# Substitutions in a minibinder designed against a Streptosporangiales VOC family protein

The target was a VOC family protein from Streptosporangiales.

Target sequence: MVRIPTVEERAMPGIYPIIGYRDAPAMIDWLCRVFGFERHAVIDGDGGLITHAELTLGADAVVMLGSIQNDTFGLRVPREIQALTGGVYVAVEDPTAHYERARAEGAEIVQELTGNGFGLRYTALDPEGQLWGFGDYRPAPPSA

Starting binder sequence: NNKTVEELYEELSRKSGFLAMQARPVYEKFIESGGDPDKDKRVKKILRQLIELAEERRRAREQQ

Backbone model:
């Protein structure tokens, strides 16, 4: 008798950035210190590389990262190509406090903390040139 | 008892295709080296850690 898997086995969709870094160990330390991420999983690789890491911010935000080792996904860091093709936006409870922390830790601020009636946000680059935005805007899910 | 690197990679792939993709560079470099005995233990350790991570994440989803 074959049973159909239950609905509980199908989680809601999630979006999780995957970032490749040239110096992933240093970038894990930097993201934790500067942006307040916490280590959720860190799997080392050969020669001090990072095979896979998961960092969290608060209860629900997760980013994944690892060392760029070969061209499995064709990853490059923005400073290598002198260009950006996207960024990561993170909704945070207190953008002002987050901004002050990042600035105090020496983050490269691209757009200062600002608001315009739609909420507060700021934008920064990490040391390898990845664009990060932090703010209190939260996209609404599609209407139920 | 002691699985080969290939057997561990196959096990990882069955448990998490995503984590197997994350491990692909380590696995492919080991295979391209002809299974360098100096790296065998380290590669197995990495693969076992990823298998363990896959199992931990599955159990966490089941507890929700």
């Amino acid at each position: 008798m074959v049973r159909i898997p239950t609905v509980e086995e199908r989680a809601m969709p999630g979006i999780y950035p995957i970032i490749g870094y040239r110096d992933a160990p240093a970038m894990i330390d930097w993201l934790c210190r500067v942006f307040g991420f916490e280590r959720h999983a860190v799997i080392d690789g050969d020669g001090g590389l990072i095979t896979h890491a998961e960092l969290t911010l608060g209860a629900d935000a997760v980013v994944m990262l690892g060392s760029i080792q070969n061209d499995t996904f064709g990853l490059r860091v923005p400073r290598e190509i002198q260009a950006l093709t996207g960024g990561v936006y993170v909704a945070v409870e207190d953008p002002t406090a987050h901004y002050e922390r990042a600035r105090a830790e020496g983050a490269e601020i691209v757009q200062e903390l600002t608001g315009n009636g739609f909420g507060l946000r700021y934008t920064a680059l990490d040391p390898e040139g990845q664009l990060w935005g932090f703010g209190d805007y939260r996209p609404a899910p599609p209407s139920a | 008892n002691n699985k080969t690197v290939e057997e561990l990679y196959e096990e990882l792939s069955r448990k998490s295709g995503f984590l197997a993709m994350q491990a692909r560079p380590v696995y492919e470099k080991f295979i391209e080296s002809g299974g360098d005995p100096d790296k065998d233990k380290r590669v197995k350790k990495i693969l076992r850690q990823l298998i363990e991570l896959a199992e931990e994440r599955r159990r966490a989803r089941e507890q929700q």

All structures were computed, and each gain, loss or preservation of binding was a prediction rather than a measurement.

## Trial 1: R57Y

R57Y was predicted to diminish binding, and the starting design remained the parent. R57, on binder helix 3, had formed a salt bridge with target E54, rested against target H40 and hydrogen-bonded to both its side chain and its backbone. Tyrosine made hydrogen bonds to both residues but lost the salt bridge and the backbone bond. This suggested that a neutral donor was an incomplete replacement for a positive charge beside the target's glutamate.

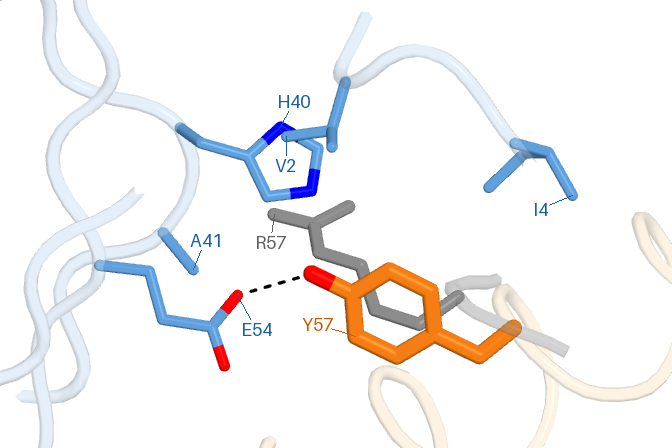
R57Y near target H40, A41 and E54, with the old side chain in gray, the new one in orange and target residues in blue. Throughout, dashed lines are the polar contacts of just the one model drawn; some don't hold up in repeat predictions, and the text doesn't count them.

## Trial 2: P25Q

P25Q left predicted affinity essentially unchanged and was not kept. The proline, on binder helix 2, had lain against target Q69 and N70. Glutamine preserved both contacts and added hydrogen bonding to their backbone, while binder Q22 ceased to pack against target H52. The new bonds may have done little more than replace bonds to water at this target loop.

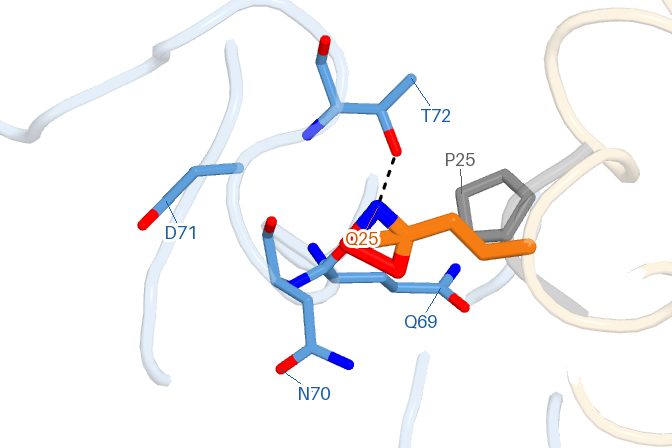
P25Q beside target Q69, N70, D71 and T72.

## Trial 3: Q22R

Q22R was predicted to boost binding greatly, and this variant became the parent. On binder helix 2, Q22 had both packed against and hydrogen-bonded to target H52. Arginine maintained these interactions and added a hydrogen bond to the backbone of target L65. Its longer side chain, tipped with several donors, apparently allowed one residue to engage two strands of the target.

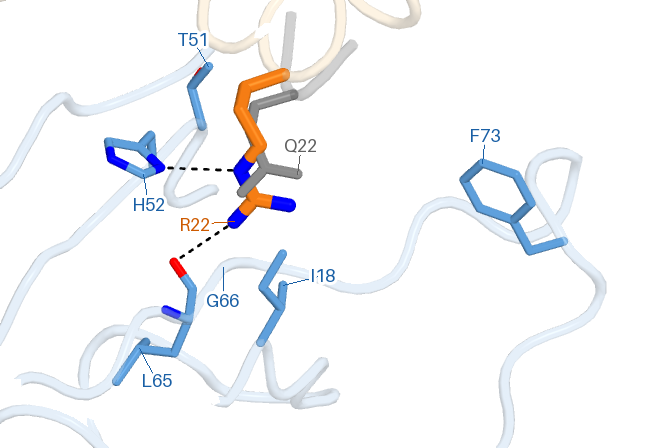
Q22R among target I18, H52, L65 and F73.

## Trial 4: L53F

With L53F, predicted affinity fell sharply, so the parent was retained. L53, on binder helix 3, had rested on target A41, and phenylalanine extended this contact to target I43 and H52. However, binder R22 no longer packed against target H52, binder K39 lost its salt bridge to target D46, and binder Q49 left target I43. Binder L50 gained a contact with target T51. The larger ring probably crowded the site and disturbed the fit of its neighbors.

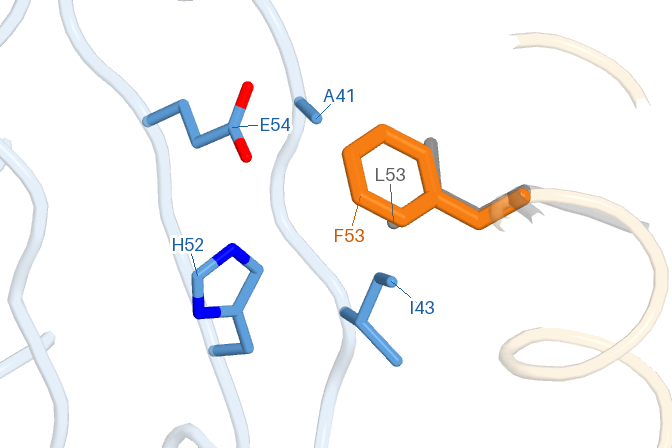
L53F near target A41, I43, H52 and E54.

## Trial 5: F18W/R22L

F18W/R22L was computed to be highly unfavorable and was discarded. In the parent, F18 on binder helix 2 had covered target I18, H52 and M64, while R22 bonded to target H52 and L65. The variant could not be placed reliably on the target, so its contacts were unknown. Leucine could not supply arginine's side-chain hydrogen bonds, and tryptophan may have been too bulky, but the two effects could not be separated.

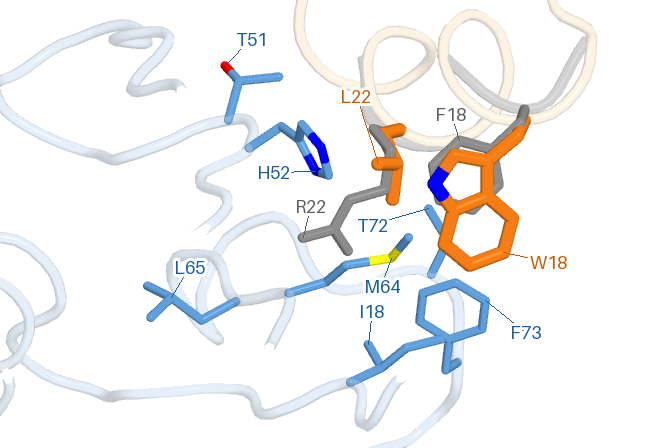
F18W/R22L with target I18, H52, M64, L65 and F73.

## Trial 6: P25A/R42V

Predicted affinity rose with P25A/R42V, and both substitutions were carried forward. On binder helix 2, position 25 exchanged proline's contact with target Q69 for an alanine contact with target N70. On helix 3, R42 had formed a salt bridge with target D46, whereas valine simply lay against that residue. Binder K39 still paired with the aspartate, which may have made the arginine dispensable. Removing proline might have relaxed the helix, although P25Q had also done so without benefit. Neither substitution could be credited alone.

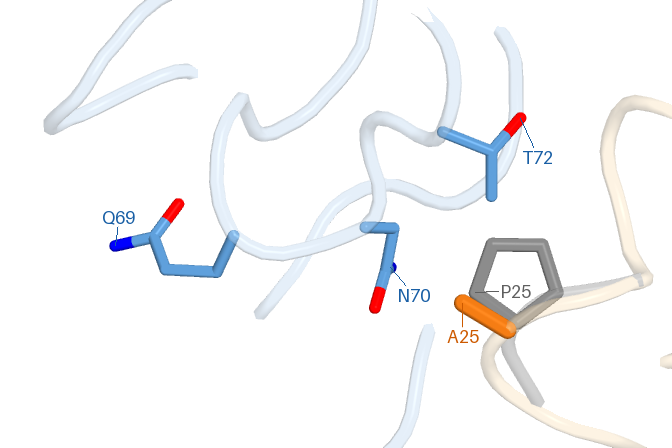
P25A beside target Q69, N70 and T72.

## Trial 7: Q49R/R61I

Q49R/R61I was expected to hurt binding substantially and was not adopted. Q49, on binder helix 3, had leaned on target I43. Arginine kept this contact and added a salt bridge to target D44 and a hydrogen bond to the backbone of target V42. Position 61, farther along the helix, had no persistent target contact as either residue. Binder R57 lost its bond to the backbone of target H40, but with new polar interactions also present, the contacts did not explain so large a decline.

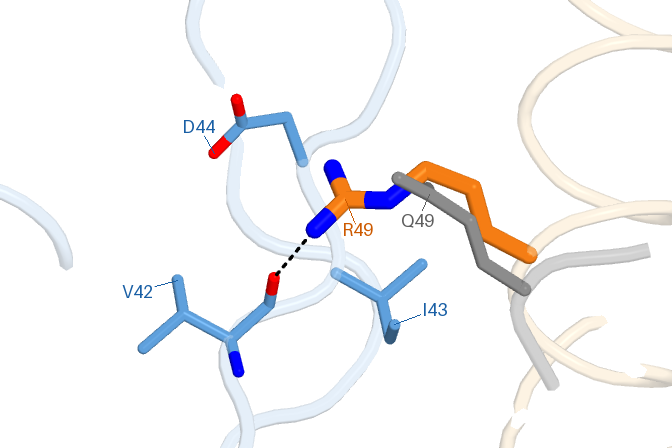
Q49R near target V42, I43 and D44.

## Trial 8: L19I/R61E

L19I/R61E was predicted to diminish binding severely, leaving the parent in place. L19, on binder helix 2, had sat against target H52, while R61 had made no lasting target contact. No dependable binding arrangement emerged for the variant. Isoleucine branches close to the backbone and may have fitted the histidine or the helix less well. The charge reversal at binder position 61 could also have contributed, as the target is acidic overall.

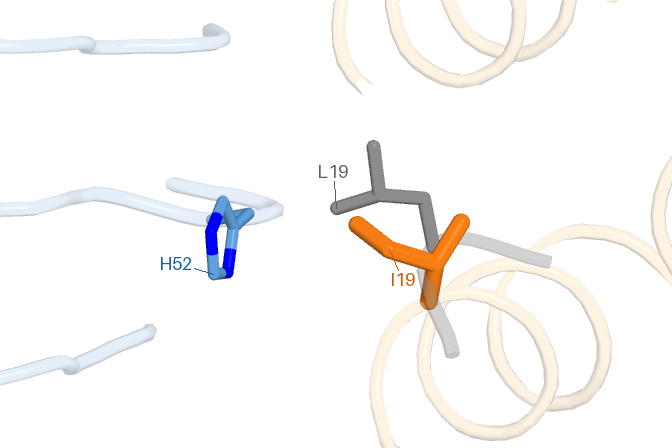
L19I next to target H52.

## Trial 9: F18M/K39Y

F18M/K39Y lowered predicted affinity and was set aside. Binder F18 had contacted target I18 and M64, whereas methionine touched H52 and M64. On binder helix 3, tyrosine preserved K39's packing against target D46 but not its salt bridge. New contacts from binder M21 to target T72, and from binder R22 to target T51 and F73, evidently did not compensate. Loss of the ring's hydrophobic coverage, the charge pair or both could have been responsible.

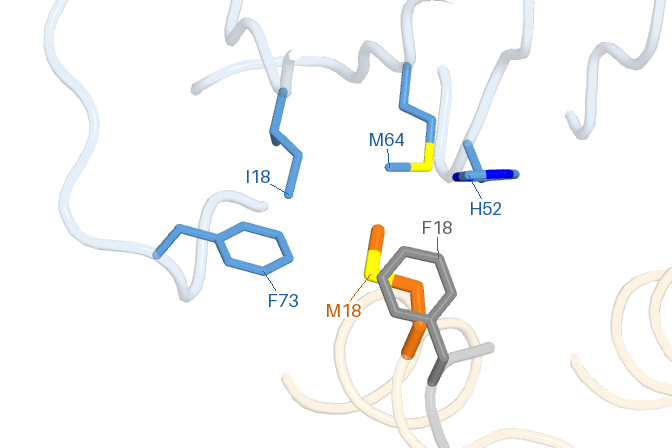
F18M among target I18, H52, M64 and F73.

## Trial 10: L47I

L47I was computed to be roughly neutral, and the parent stayed the same. Neither leucine nor isoleucine at this position on binder helix 3 consistently touched the target. Elsewhere, binder R22 gained a contact with target F73 and binder R24 with target T72, without evident benefit. The position appeared to tolerate an exchange between hydrophobic side chains of equal size.

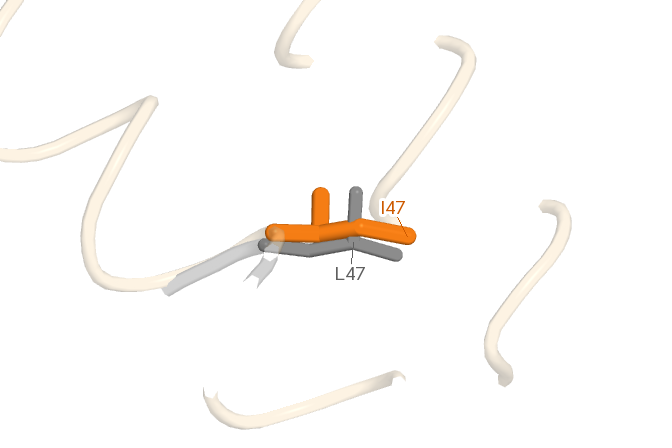
L47I, with no target residue close enough to be drawn.

## Trial 11: Y9L

Predicted affinity fell steeply with Y9L, which was not retained. Position 9 lay on binder helix 1 and had no regular contact with the target before or after, so the interface contacts offered no explanation. The tyrosine may have supported the binder's own fold, holding the contacting helices in position in a way the smaller leucine could not.

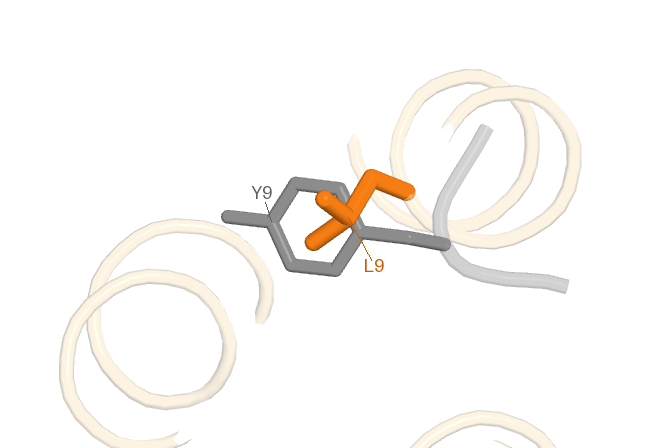
Y9L, with no target residue near enough to be shown.

## Trial 12: L19T/R22M

L19T/R22M was expected to hurt binding badly and was dropped. Both parent residues had met target H52 from binder helix 2, with R22 also bonding to the backbone of target L65. The modelled placement of the variant was too uncertain to assign contacts. Threonine offered less nonpolar surface than leucine and, like isoleucine, branched near the backbone. Methionine lacked arginine's charge and hydrogen-bond donors. Either change could have undermined the interactions around the histidine.

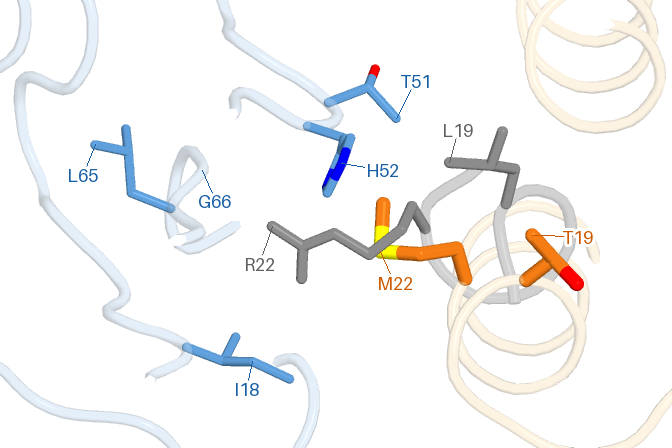
L19T/R22M with target I18, T51, H52 and L65.

## Trial 13: V26E/L47I

V26E/L47I was predicted to boost binding, and the double variant became the parent. V26, on binder helix 2, had only grazed target T51 and N70. Glutamate hydrogen-bonded to both and to the backbone of target D46, and also packed against N70. Binder F18 and R22 gained contacts with target F73, and the backbone of binder M21 bonded to target T72.

Binder I47 remained out of steady contact. Because L47I alone had been neutral in the same parent, V26E was the likely source of the gain. Its carboxylate apparently reached polar groups that the short, nonpolar valine could not use.

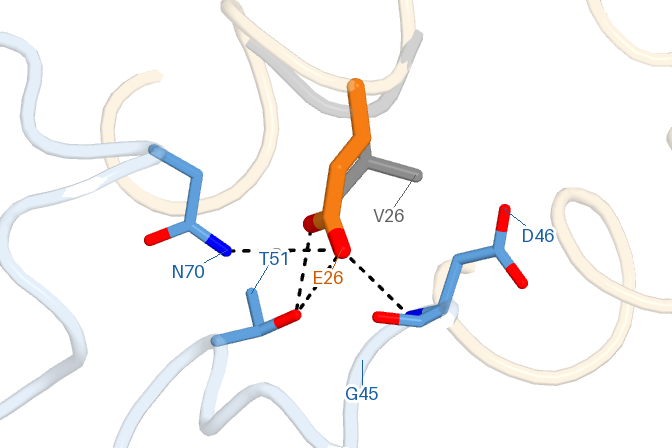
V26E among target G45, D46, T51 and N70.

## Trial 14: R22H/L50F

R22H/L50F was computed to be strongly unfavorable, and neither substitution was kept. Binder R22 had bonded to target H52 and L65 and packed against H52 and F73, while L50 on binder helix 3 had rested on target I43. The variant yielded no trustworthy model of the complex. Histidine, shorter and mostly uncharged, may have been unable to span arginine's partners, and phenylalanine may have crowded helix 3. Their separate contributions were unresolved.

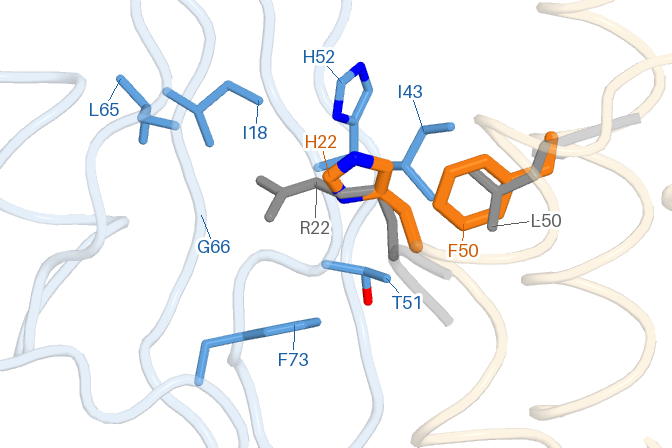
R22H/L50F with target I43, H52, L65 and F73.

## Trial 15: R57E

R57E caused a large fall in predicted affinity and was rejected. Binder R57 had paired with target E54, packed against target H40 and bonded to its backbone. With glutamate, the binder's position on the target could not be established. Placing a negative charge beside E54 presumably turned attraction into repulsion, consistent with the milder predicted penalty for neutral tyrosine in trial 1.

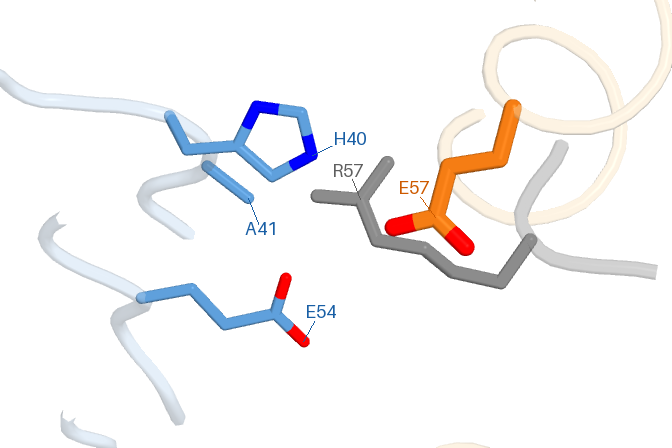
R57E near target H40, A41 and E54.

## Trial 16: F18Y/I46F

F18Y/I46F was predicted to diminish binding markedly, so the parent stood. At binder position 18, tyrosine kept the contacts with target I18, M64 and F73 and added H52. On binder helix 3, I46 had lain against target G45 and T51, but phenylalanine touched only G45. Binder R22 shifted to target T51, giving up its hydrogen bonds to H52 and L65, and binder R57 lost its bond to the backbone of target H40. The added hydroxyl, the larger side chain at position 46 or both may have displaced these arginines.

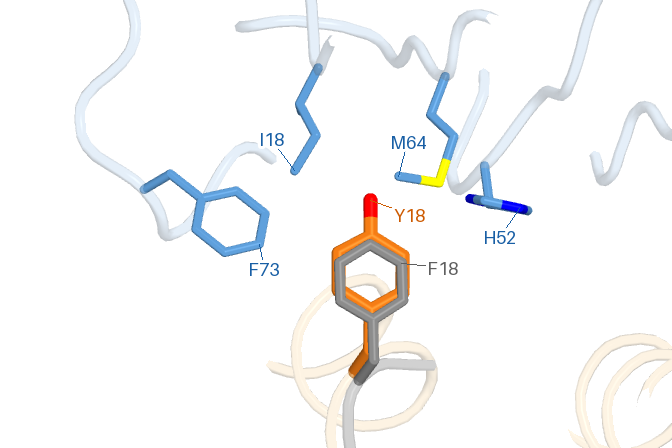
F18Y among target I18, H52, M64 and F73.

## Final design

The best design came from trial 13 and carried Q22R/P25A/V26E/R42V/L47I. Its interface was modelled with confidence, and its predicted affinity was far above that of the starting design.

Final binder sequence: NNKTVEELYEELSRKSGFLAMRARAEYEKFIESGGDPDKDKVVKKIIRQLIELAEERRRAREQQ

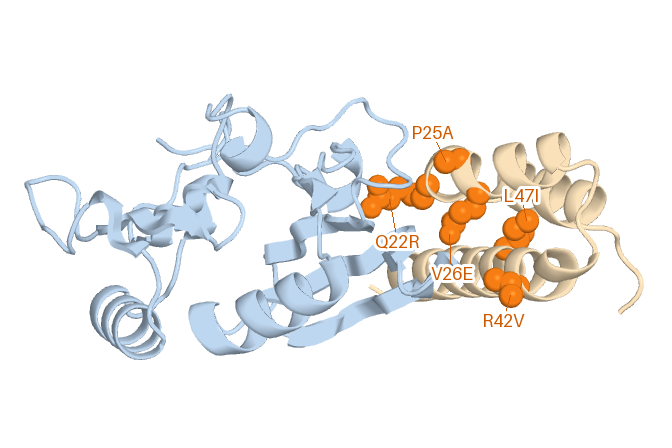
The whole final complex, with the target in pale blue, the binder in pale orange and side chains that differ from the start as orange spheres.

## What the predictions favored against this target

The predictions favored long polar side chains at three binder positions: arginine at 22 to reach target H52 and the L65 backbone, glutamate at 26 to bond with target T51, N70 and the D46 backbone, and arginine at 57 to pair with target E54 beside H40. Near the target loops, binder A25 and V42 were favorable together, with K39 supplying the salt bridge to target D46.

Nonpolar binder residues carried much of the remaining interface. On helix 2, F18 covered target I18, M64 and F73, L19 met H52, and M21 met F73. On helix 3, aliphatic I46, L50 and L53 lay along target G45, T51, I43 and A41.

The predictions argued against phenylalanine at binder position 53, removing or reversing the charge at 57, and replacing Y9 with leucine despite its lack of target contact. Variants that replaced R22, F18 or L19, or put phenylalanine at 46 or 50, also fared poorly, although each carried a second substitution. Extra contacts were no guarantee of higher predicted affinity, particularly when existing hydrogen bonds or salt bridges were lost.